Researcher: The target is a PRC-barrel domain-containing protein from an Actinomycetes bacterium.

Target sequence: MRSRPATELLRLPVRLRGIRLGRPIDLLLDPVEWRALGFVVHCGDEGSRFLVFAAADLLEDAIDVSSVLLLLEDVGFYRDRSRSLRDLLGDELRDLLVGPDGSIEALVVERDGVVQRIDPTGVPVEPEHVSTA

Starting minibinder: NKREEDFKALIEALEKMVDKYLNDSKIGKEFAKKMLKEFKKEFSDDPVFKELLEVFIEQFDELFKDKKSKLKKFFDKLKNLFKKKDFKNK

Predicted structure:
Amino acid sequence: MRSRPATELLRLPVRLRGIRLGRPIDLLLDPVEWRALGFVVHCGDEGSRFLVFAAADLLEDAIDVSSVLLLLEDVGFYRDRSRSLRDLLGDELRDLLVGPDGSIEALVVERDGVVQRIDPTGVPVEPEHVSTA
Amino acid sequence: NKREEDFKALIEALEKMVDKYLNDSKIGKEFAKKMLKEFKKEFSDDPVFKELLEVFIEQFDELFKDKKSKLKKFFDKLKNLFKKKDFKNK
């Protein structure tokens, strides 16, 4: 599979062998580089877990894991060391194109009503035209 | 056999992390170690796997000082510890 929009990935169920375990509610990014680190996954009344991006098998219709233990309990640890996609998305930054290895291959931005894809190389994770902190 | 499946899943996840970002991301190394500690917590009622994970964590710290290739050799060695052919190395 080629790159996919991050917002599309966040609409996929997280499953183990066909059994739904939860739903991603955020994508965490490296604080310095445009690279996905993993998903915050909502598991119903059990609360949230963290799934390392490399441990996820990204299918067309699901995010598969090979063990329930890969849904890690200490979400705060991972959040504190990451940048949240939900915090970065706004009026200008609309989406990210995420490669199969977690590299962010493009930023999807809207300026003056025009949507375009720009290369993240050389753009800080906190670009000046992005409305998040 | 469930413990073996969980351990295989952990090793495979760690291999992928090493392949994709361990030398490129200081955060990746922190996440890998944290994941090992969380798995150790889940294996707390299995002294054999708990001890194995404790040793792995200590070896993993030392291996983080070196290049990605030493870590991959270590992962291959761990896969070979299990005599069952269920461990695949692709």
């Amino acid at each position: 599979m080629r790159s996919r929009p991050a917002t599309e990935l966040l609409r996929l169920p997280v499953r183990l062998r066909g059994i739904r375990l939860g739903r991603p509610i955020d994508l965490l990014l490296d604080p310095v580089e445009w690279r996905a680190l993993g998903f915050v996954v909502h598991c119903g009344d059990e609360g949230s877990r963290f799934l390392v991006f490399a441990a996820a098998d990204l299918l067309e219709d699901a995010i598969d894991v090979s063990s329930v233990l890969l849904l890690l309990e200490d979400v705060g640890f991972y959040r504190d060391r990451s940048r949240s996609l939900r915090d970065l998305l706004g009026d200008e930054l609309r989406d990210l194109l995420v490669g199969p290895d977690g590299s962010i291959e493009a930023l999807v931005v809207e300026r003056d009503g025009v949507v375009q894809r720009i290369d993240p190389t050389g753009v800080p994770v906190e670009p000046e035209h992005v409305s998040t902190a | 056999n469930k413990r073996e499946e969980d351990f295989k899943a952990l090793i495979e996840a760690l291999e992928k992390m090493v392949d994709k970002y361990l030398n490129d991301s200081k955060i990746g190394k922190e996440f890998a170690k944290k994941m090992l500690k969380e798995f150790k917590k889940e294996f707390s009622d299995d002294p054999v796997f708990k001890e194995l994970l404790e040793v792995f964590i200590e070896q993993f710290d030392e291996l983080f000082k070196d290049k990605k290739s030493k870590l991959k050799k270590f992962f291959d060695k761990l896969k070979n510890l299990f005599k069952k052919k269920d461990f695949k190395n692709k």

Modeller: All structures and binding effects here are computed, not measured.

Researcher: Is Lys16Arg+Met35Arg affinity-enhancing, affinity-reducing or neutral?

Modeller: Strongly affinity-reducing, by prediction. Binder Lys16 originally rests against target Ala54, and Met35 against target Leu72. The variant has no reliable docked position. A charge beside that leucine may be costly, though either substitution could be responsible.

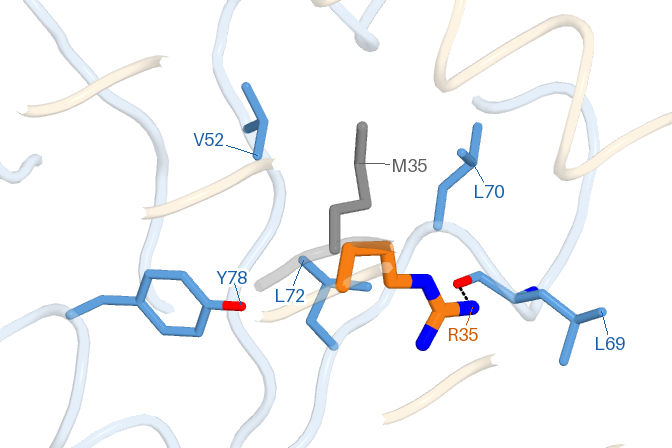
Met35Arg near target Val52, Leu72 and Tyr78, with the old side chain gray, the new one orange and target residues blue. Here and below, any dashes link polar atoms that lie close in one sampled model; the text goes by what most predictions agree on, which may be fewer bonds.

Researcher: Should I prioritize Tyr21Asp+Glu38Ile?

Modeller: No, predicted binding falls. Binder Tyr21 lies against target Arg35 and Ala54, whereas aspartate only grazes Arg35. Binder Glu38 hydrogen-bonds to target Tyr78 and the backbone of Glu73 and Asp74. Isoleucine keeps contact with target Leu72, but its side chain cannot form those bonds.

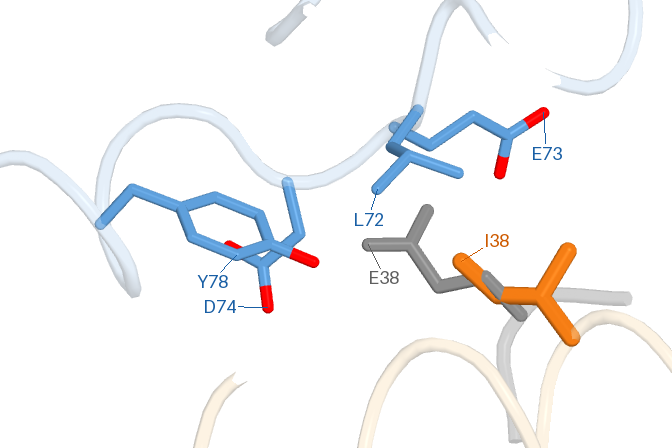
Glu38Ile with target Leu72, Glu73, Asp74 and Tyr78.

Researcher: With Ala13Ile+Tyr21Phe, does the binder hold on any differently?

Modeller: Yes, it is expected to lose much of its hold. Ile13 keeps alanine's contact with target Ala55 and adds Leu70, but Phe21 has no lasting contact, and binder Asp6 loses its hydrogen bond to target Ser67. The missing tyrosine hydroxyl or extra bulk at 13 may unsettle the fit.

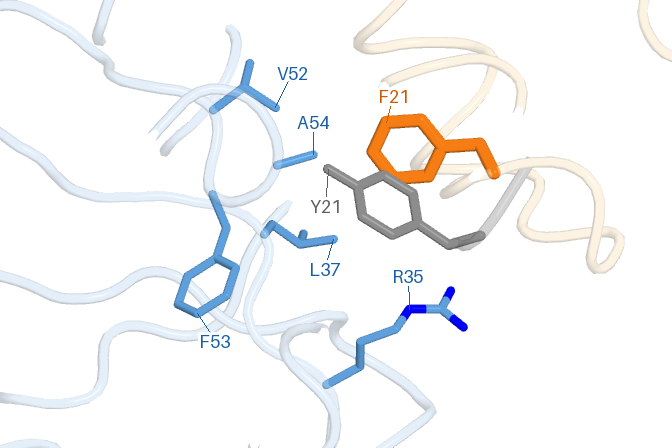
Tyr21Phe with target Arg35, Leu37 and Ala54.

Researcher: How would you classify Glu5Gln+Phe39His?

Modeller: As affinity-reducing in the model. Neutral Gln5 gives up a salt bridge to target Arg17. Binder Phe39 touches target Leu69, Leu70 and Leu72, while histidine keeps only Leu69, hydrogen-bonding to its backbone. A polar ring probably suits these leucines less well.

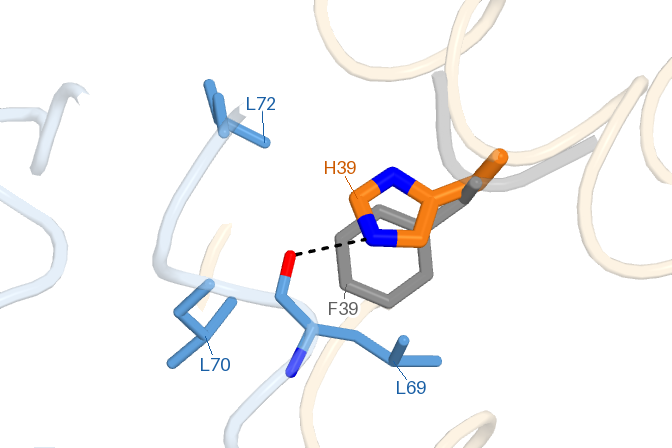
Phe39His with target Leu69, Leu70 and Leu72.

Researcher: Does Lys16Phe+Glu38Tyr deserve priority?

Modeller: No, computed binding drops. Phe16 meets target Ala54 just as lysine does. Tyr38 trades glutamate's hydrogen bonds for a bond to the backbone of target Leu69, and binder Phe39 loses its leucine contacts, perhaps displaced by the new ring.

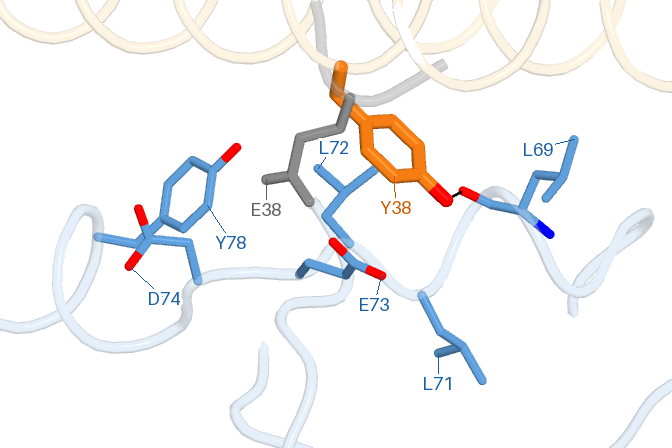
Glu38Tyr with target Leu69, Leu72, Glu73 and Tyr78.

Researcher: Does swapping in Ala9Gly+Phe31Gln change the hold?

Modeller: Yes, the predicted hold is far weaker, with no dependable pose. Binder Ala9 originally touches target Ser66, and Phe31 nestles among target Leu37, Phe50, Phe77, Tyr78 and Arg81. Glutamine is a poor match for that largely hydrophobic pocket, and glycine may also loosen the first helix.

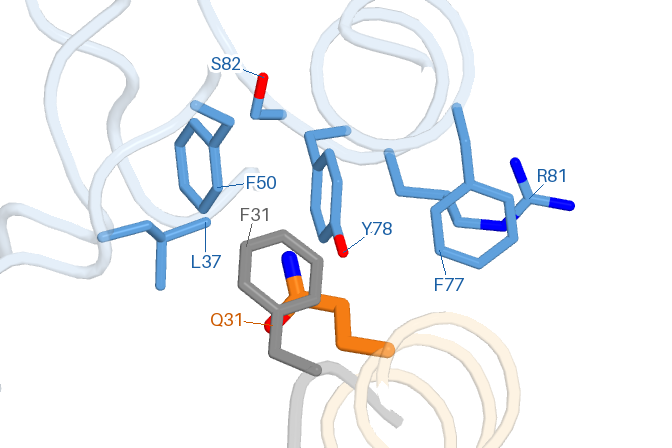
Phe31Gln with target Leu37, Phe50, Phe77 and Tyr78.

Researcher: Which class does Met17Ala+Tyr21His fall into?

Modeller: Affinity-enhancing, by prediction, so it becomes the baseline. Ala17 still touches target Val52. His21, in the binder's loop, keeps target Arg35, adds Leu37 and hydrogen-bonds to the backbone of Ala54. Binder Leu10 now reaches target Leu69 and Leu70, and Met35 reaches Val52. The smaller side chains may let the binder settle differently, but neither can be credited alone.

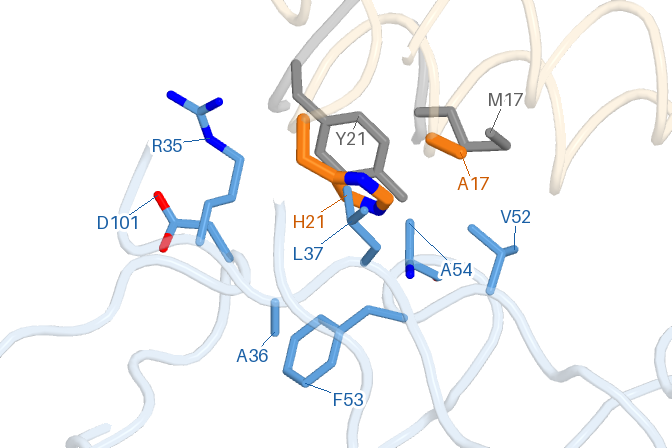
Tyr21His+Met17Ala with target Arg35, Leu37, Val52 and Ala54.

Researcher: On that baseline, should I prioritize Asp6Gln+Glu38Ile?

Modeller: No, predicted binding falls steeply. Gln6 stays against target Leu69 but loses aspartate's hydrogen bond to Ser67. Ile38 touches target Leu72 and Glu73 without glutamate's hydrogen bonds. Hydrophobic contact seems a poor replacement for these polar anchors.

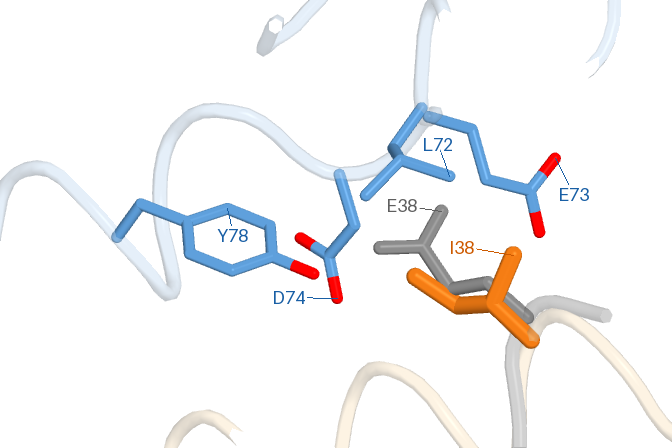
Glu38Ile with target Leu72, Glu73, Asp74 and Tyr78.

Researcher: Would His21Arg+Lys34Gly alter the grip?

Modeller: Yes, the modelled grip is much weaker. Arg21 loses histidine's contacts, possibly repelled by target Arg35. Binder Lys34 lays its chain along target Phe77 and Tyr78 and forms a salt bridge with Asp74, while glycine merely brushes Tyr78.

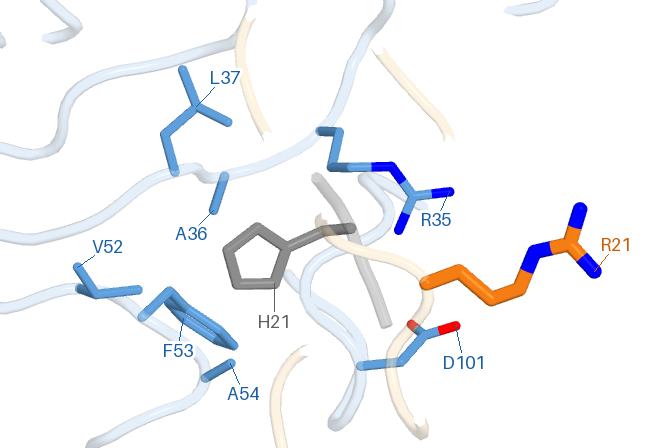
His21Arg with target Arg35, Leu37 and Ala54.

Researcher: How do you classify Glu30Val+Phe31Trp?

Modeller: As strongly affinity-reducing in the prediction. Val30 touches target Phe77 but forfeits the salt bridge to Arg81. Trp31 keeps target Leu37, Phe50 and Tyr78 but loses Arg81. Binder His21 also leaves target Arg35 and Leu37, so the larger ring may shift the adjoining loop.

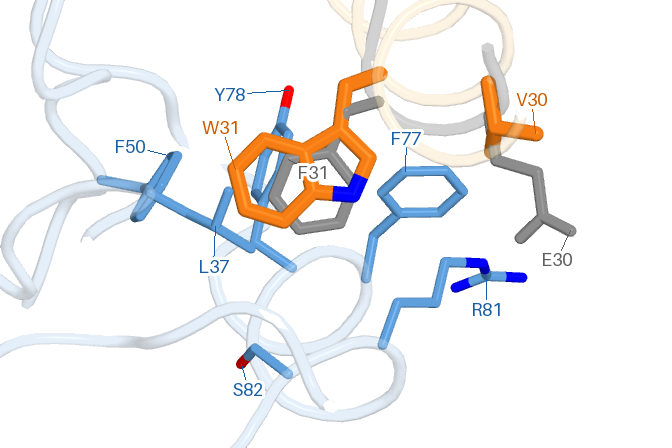
Phe31Trp+Glu30Val with target Leu37, Phe50, Phe77 and Arg81.

Researcher: Is Glu30Gln+Lys34Glu one to prioritize?

Modeller: No, binding is expected to fall. Gln30 cannot keep the salt bridge to target Arg81. Glu34 still lies along target Phe77 and Tyr78, but puts a negative charge beside Asp74. Charge pairing appears to matter on this stretch of the second helix.

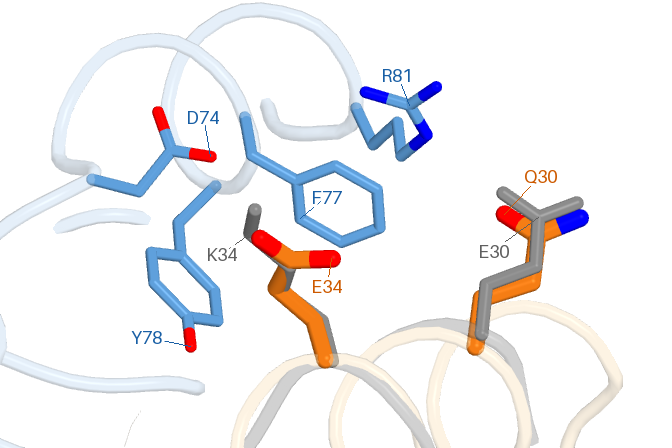
Lys34Glu+Glu30Gln with target Asp74, Phe77, Tyr78 and Arg81.

Researcher: If we swap in Leu10Phe+Glu42Asp, does the hold change?

Modeller: Yes, it weakens in the model. Binder Leu10 touches target Leu69 and Leu70, but phenylalanine keeps only Leu70. Asp42 retains target Leu69 and avoids glutamate's close approach to the like-charged Glu73. Any relief may be outweighed by a poorer fit at 10.

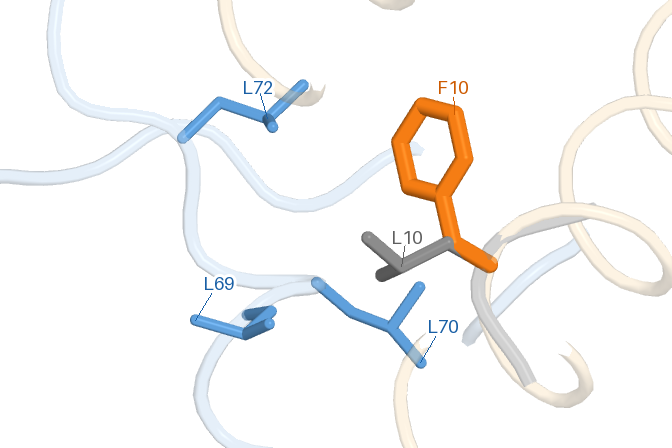
Leu10Phe with target Leu69, Leu70 and Leu72.

Researcher: Where would you class Ala13Trp+Glu42Gly?

Modeller: As sharply affinity-reducing, by computation. Trp13 extends beyond target Ala55 to Val52 and Leu70, but binder Ala17 loses Val52, and Gly42 all but leaves target Leu69. As with isoleucine, bulk at 13 may crowd the interface, although glycine could also weaken the second helix.

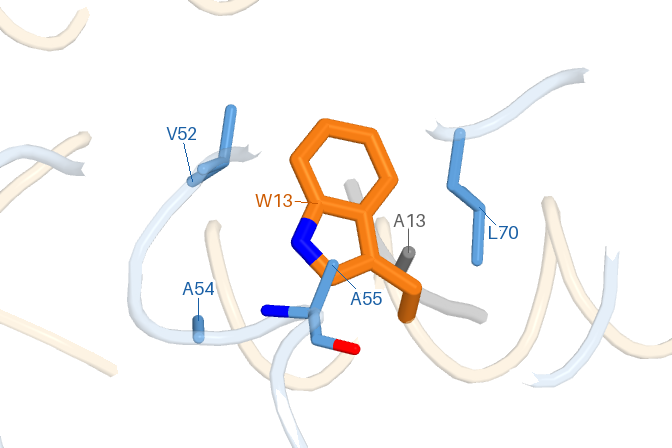
Ala13Trp with target Val52, Ala55 and Leu70.

Researcher: Should Ala17Pro+Lys34Tyr be a priority?

Modeller: No, predicted binding drops a long way. Pro17 touches target Ala54 instead of Val52 and probably distorts the first helix. Tyr34 keeps target Phe77 and Tyr78, but replaces the salt bridge to Asp74 with a hydrogen bond. Binder Met35 also loses target Val52 and Tyr78.

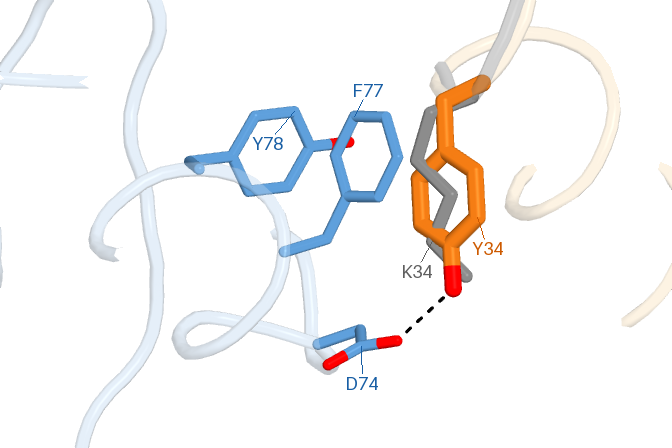
Lys34Tyr with target Asp74, Phe77 and Tyr78.

Researcher: Does the binder hold differently with Glu30Trp+Lys34Trp?

Modeller: Yes, far more weakly by prediction, and its placement is uncertain. The side chains that pair with target Arg81 and Asp74 are both gone. Large rings a helical turn apart may also be hard to accommodate.

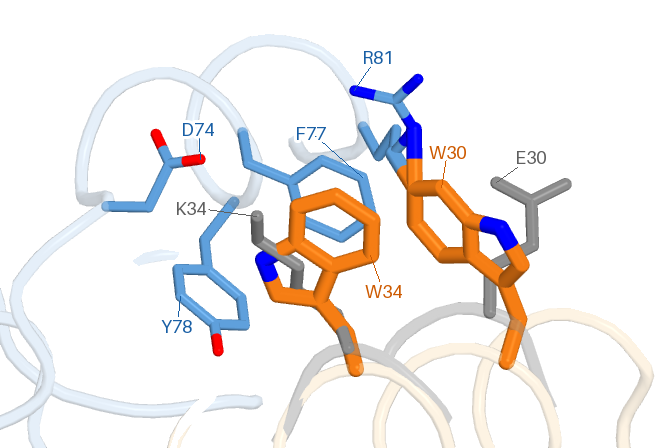
Lys34Trp+Glu30Trp with target Asp74, Phe77, Tyr78 and Arg81.

Researcher: How does Lys20Gln+Phe49Met classify?

Modeller: As affinity-enhancing in the model, and both substitutions join the baseline. Binder Lys20 only skims target Asp101, whereas Gln20 sits against Asp101 and Ala54 and makes a backbone hydrogen bond with Arg35. Binder Lys16 gains a hydrogen bond to the backbone of target Ala54. A neutral residue may sit more comfortably near that arginine. Neither residue at 49, in the third helix, has lasting target contact, so the contacts cannot explain its share.

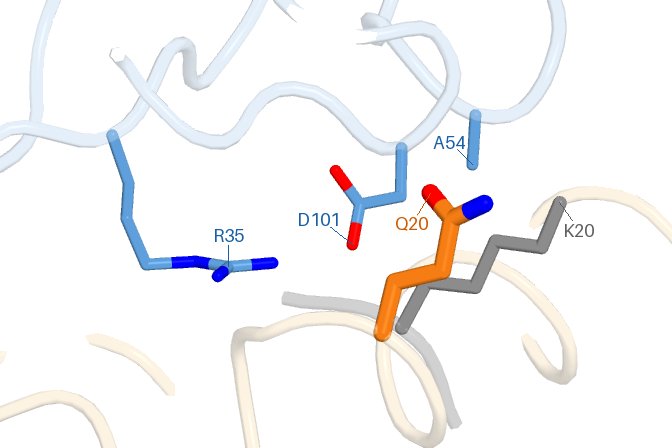
Lys20Gln with target Arg35, Ala54 and Asp101.

Researcher: Should I prioritize Ile27Thr+Phe31Val?

Modeller: No, computed binding falls. Thr27 keeps isoleucine's contacts with target Pro31 and Leu37 and adds Arg81. Val31 retains target Tyr78 but no longer reaches Leu37 or Phe50, probably leaving the pocket underfilled.

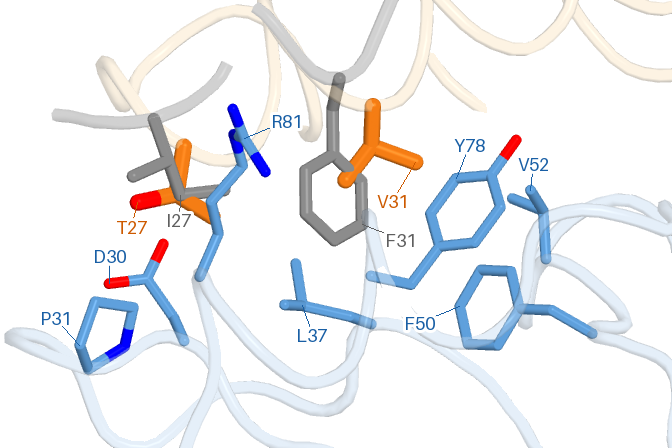
Phe31Val+Ile27Thr with target Pro31, Leu37, Phe50 and Tyr78.

Researcher: Which design comes out best overall?

Modeller: The one carrying Met17Ala+Lys20Gln+Tyr21His+Phe49Met, which is predicted to bind better than the start, with a confidently modelled interface.

Final sequence: NKREEDFKALIEALEKAVDQHLNDSKIGKEFAKKMLKEFKKEFSDDPVMKELLEVFIEQFDELFKDKKSKLKKFFDKLKNLFKKKDFKNK

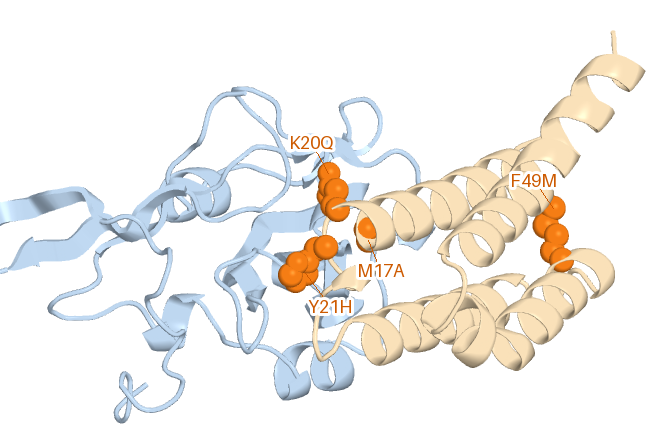
The final complex, with the target pale blue, the binder pale orange and side chains that differ from the start as orange spheres.

Researcher: What does this target want from a binder?

Modeller: Substitutions came in pairs, so individual preferences are inferences. The predictions favor well-fitted hydrophobic side chains: binder Phe31 in the pocket of target Leu37, Phe50 and Tyr78, with Ile27 alongside, and binder Leu10, Met35, Phe39 and Phe43 covering the patch of target Val52, Leu69, Leu70 and Leu72.

Around these, they favor matched polar partners. Binder Glu30, Lys34 and Lys41 pair with target Arg81, Asp74 and Glu73, respectively. Binder Glu38 hydrogen-bonds to target Tyr78 and the nearby backbone, and Asp6 to target Ser67. They also favor alanine at binder positions 13 and 17, glutamine at 20, and histidine at 21, which in the final design hydrogen-bonds to target Asp30 and Arg35.

They disfavor bulk at 13, glycine or proline in the contacting helices, polar residues at 31, 35 or 39, a smaller or larger side chain at 31, and trading salt bridges or hydrogen bonds for hydrophobic contact.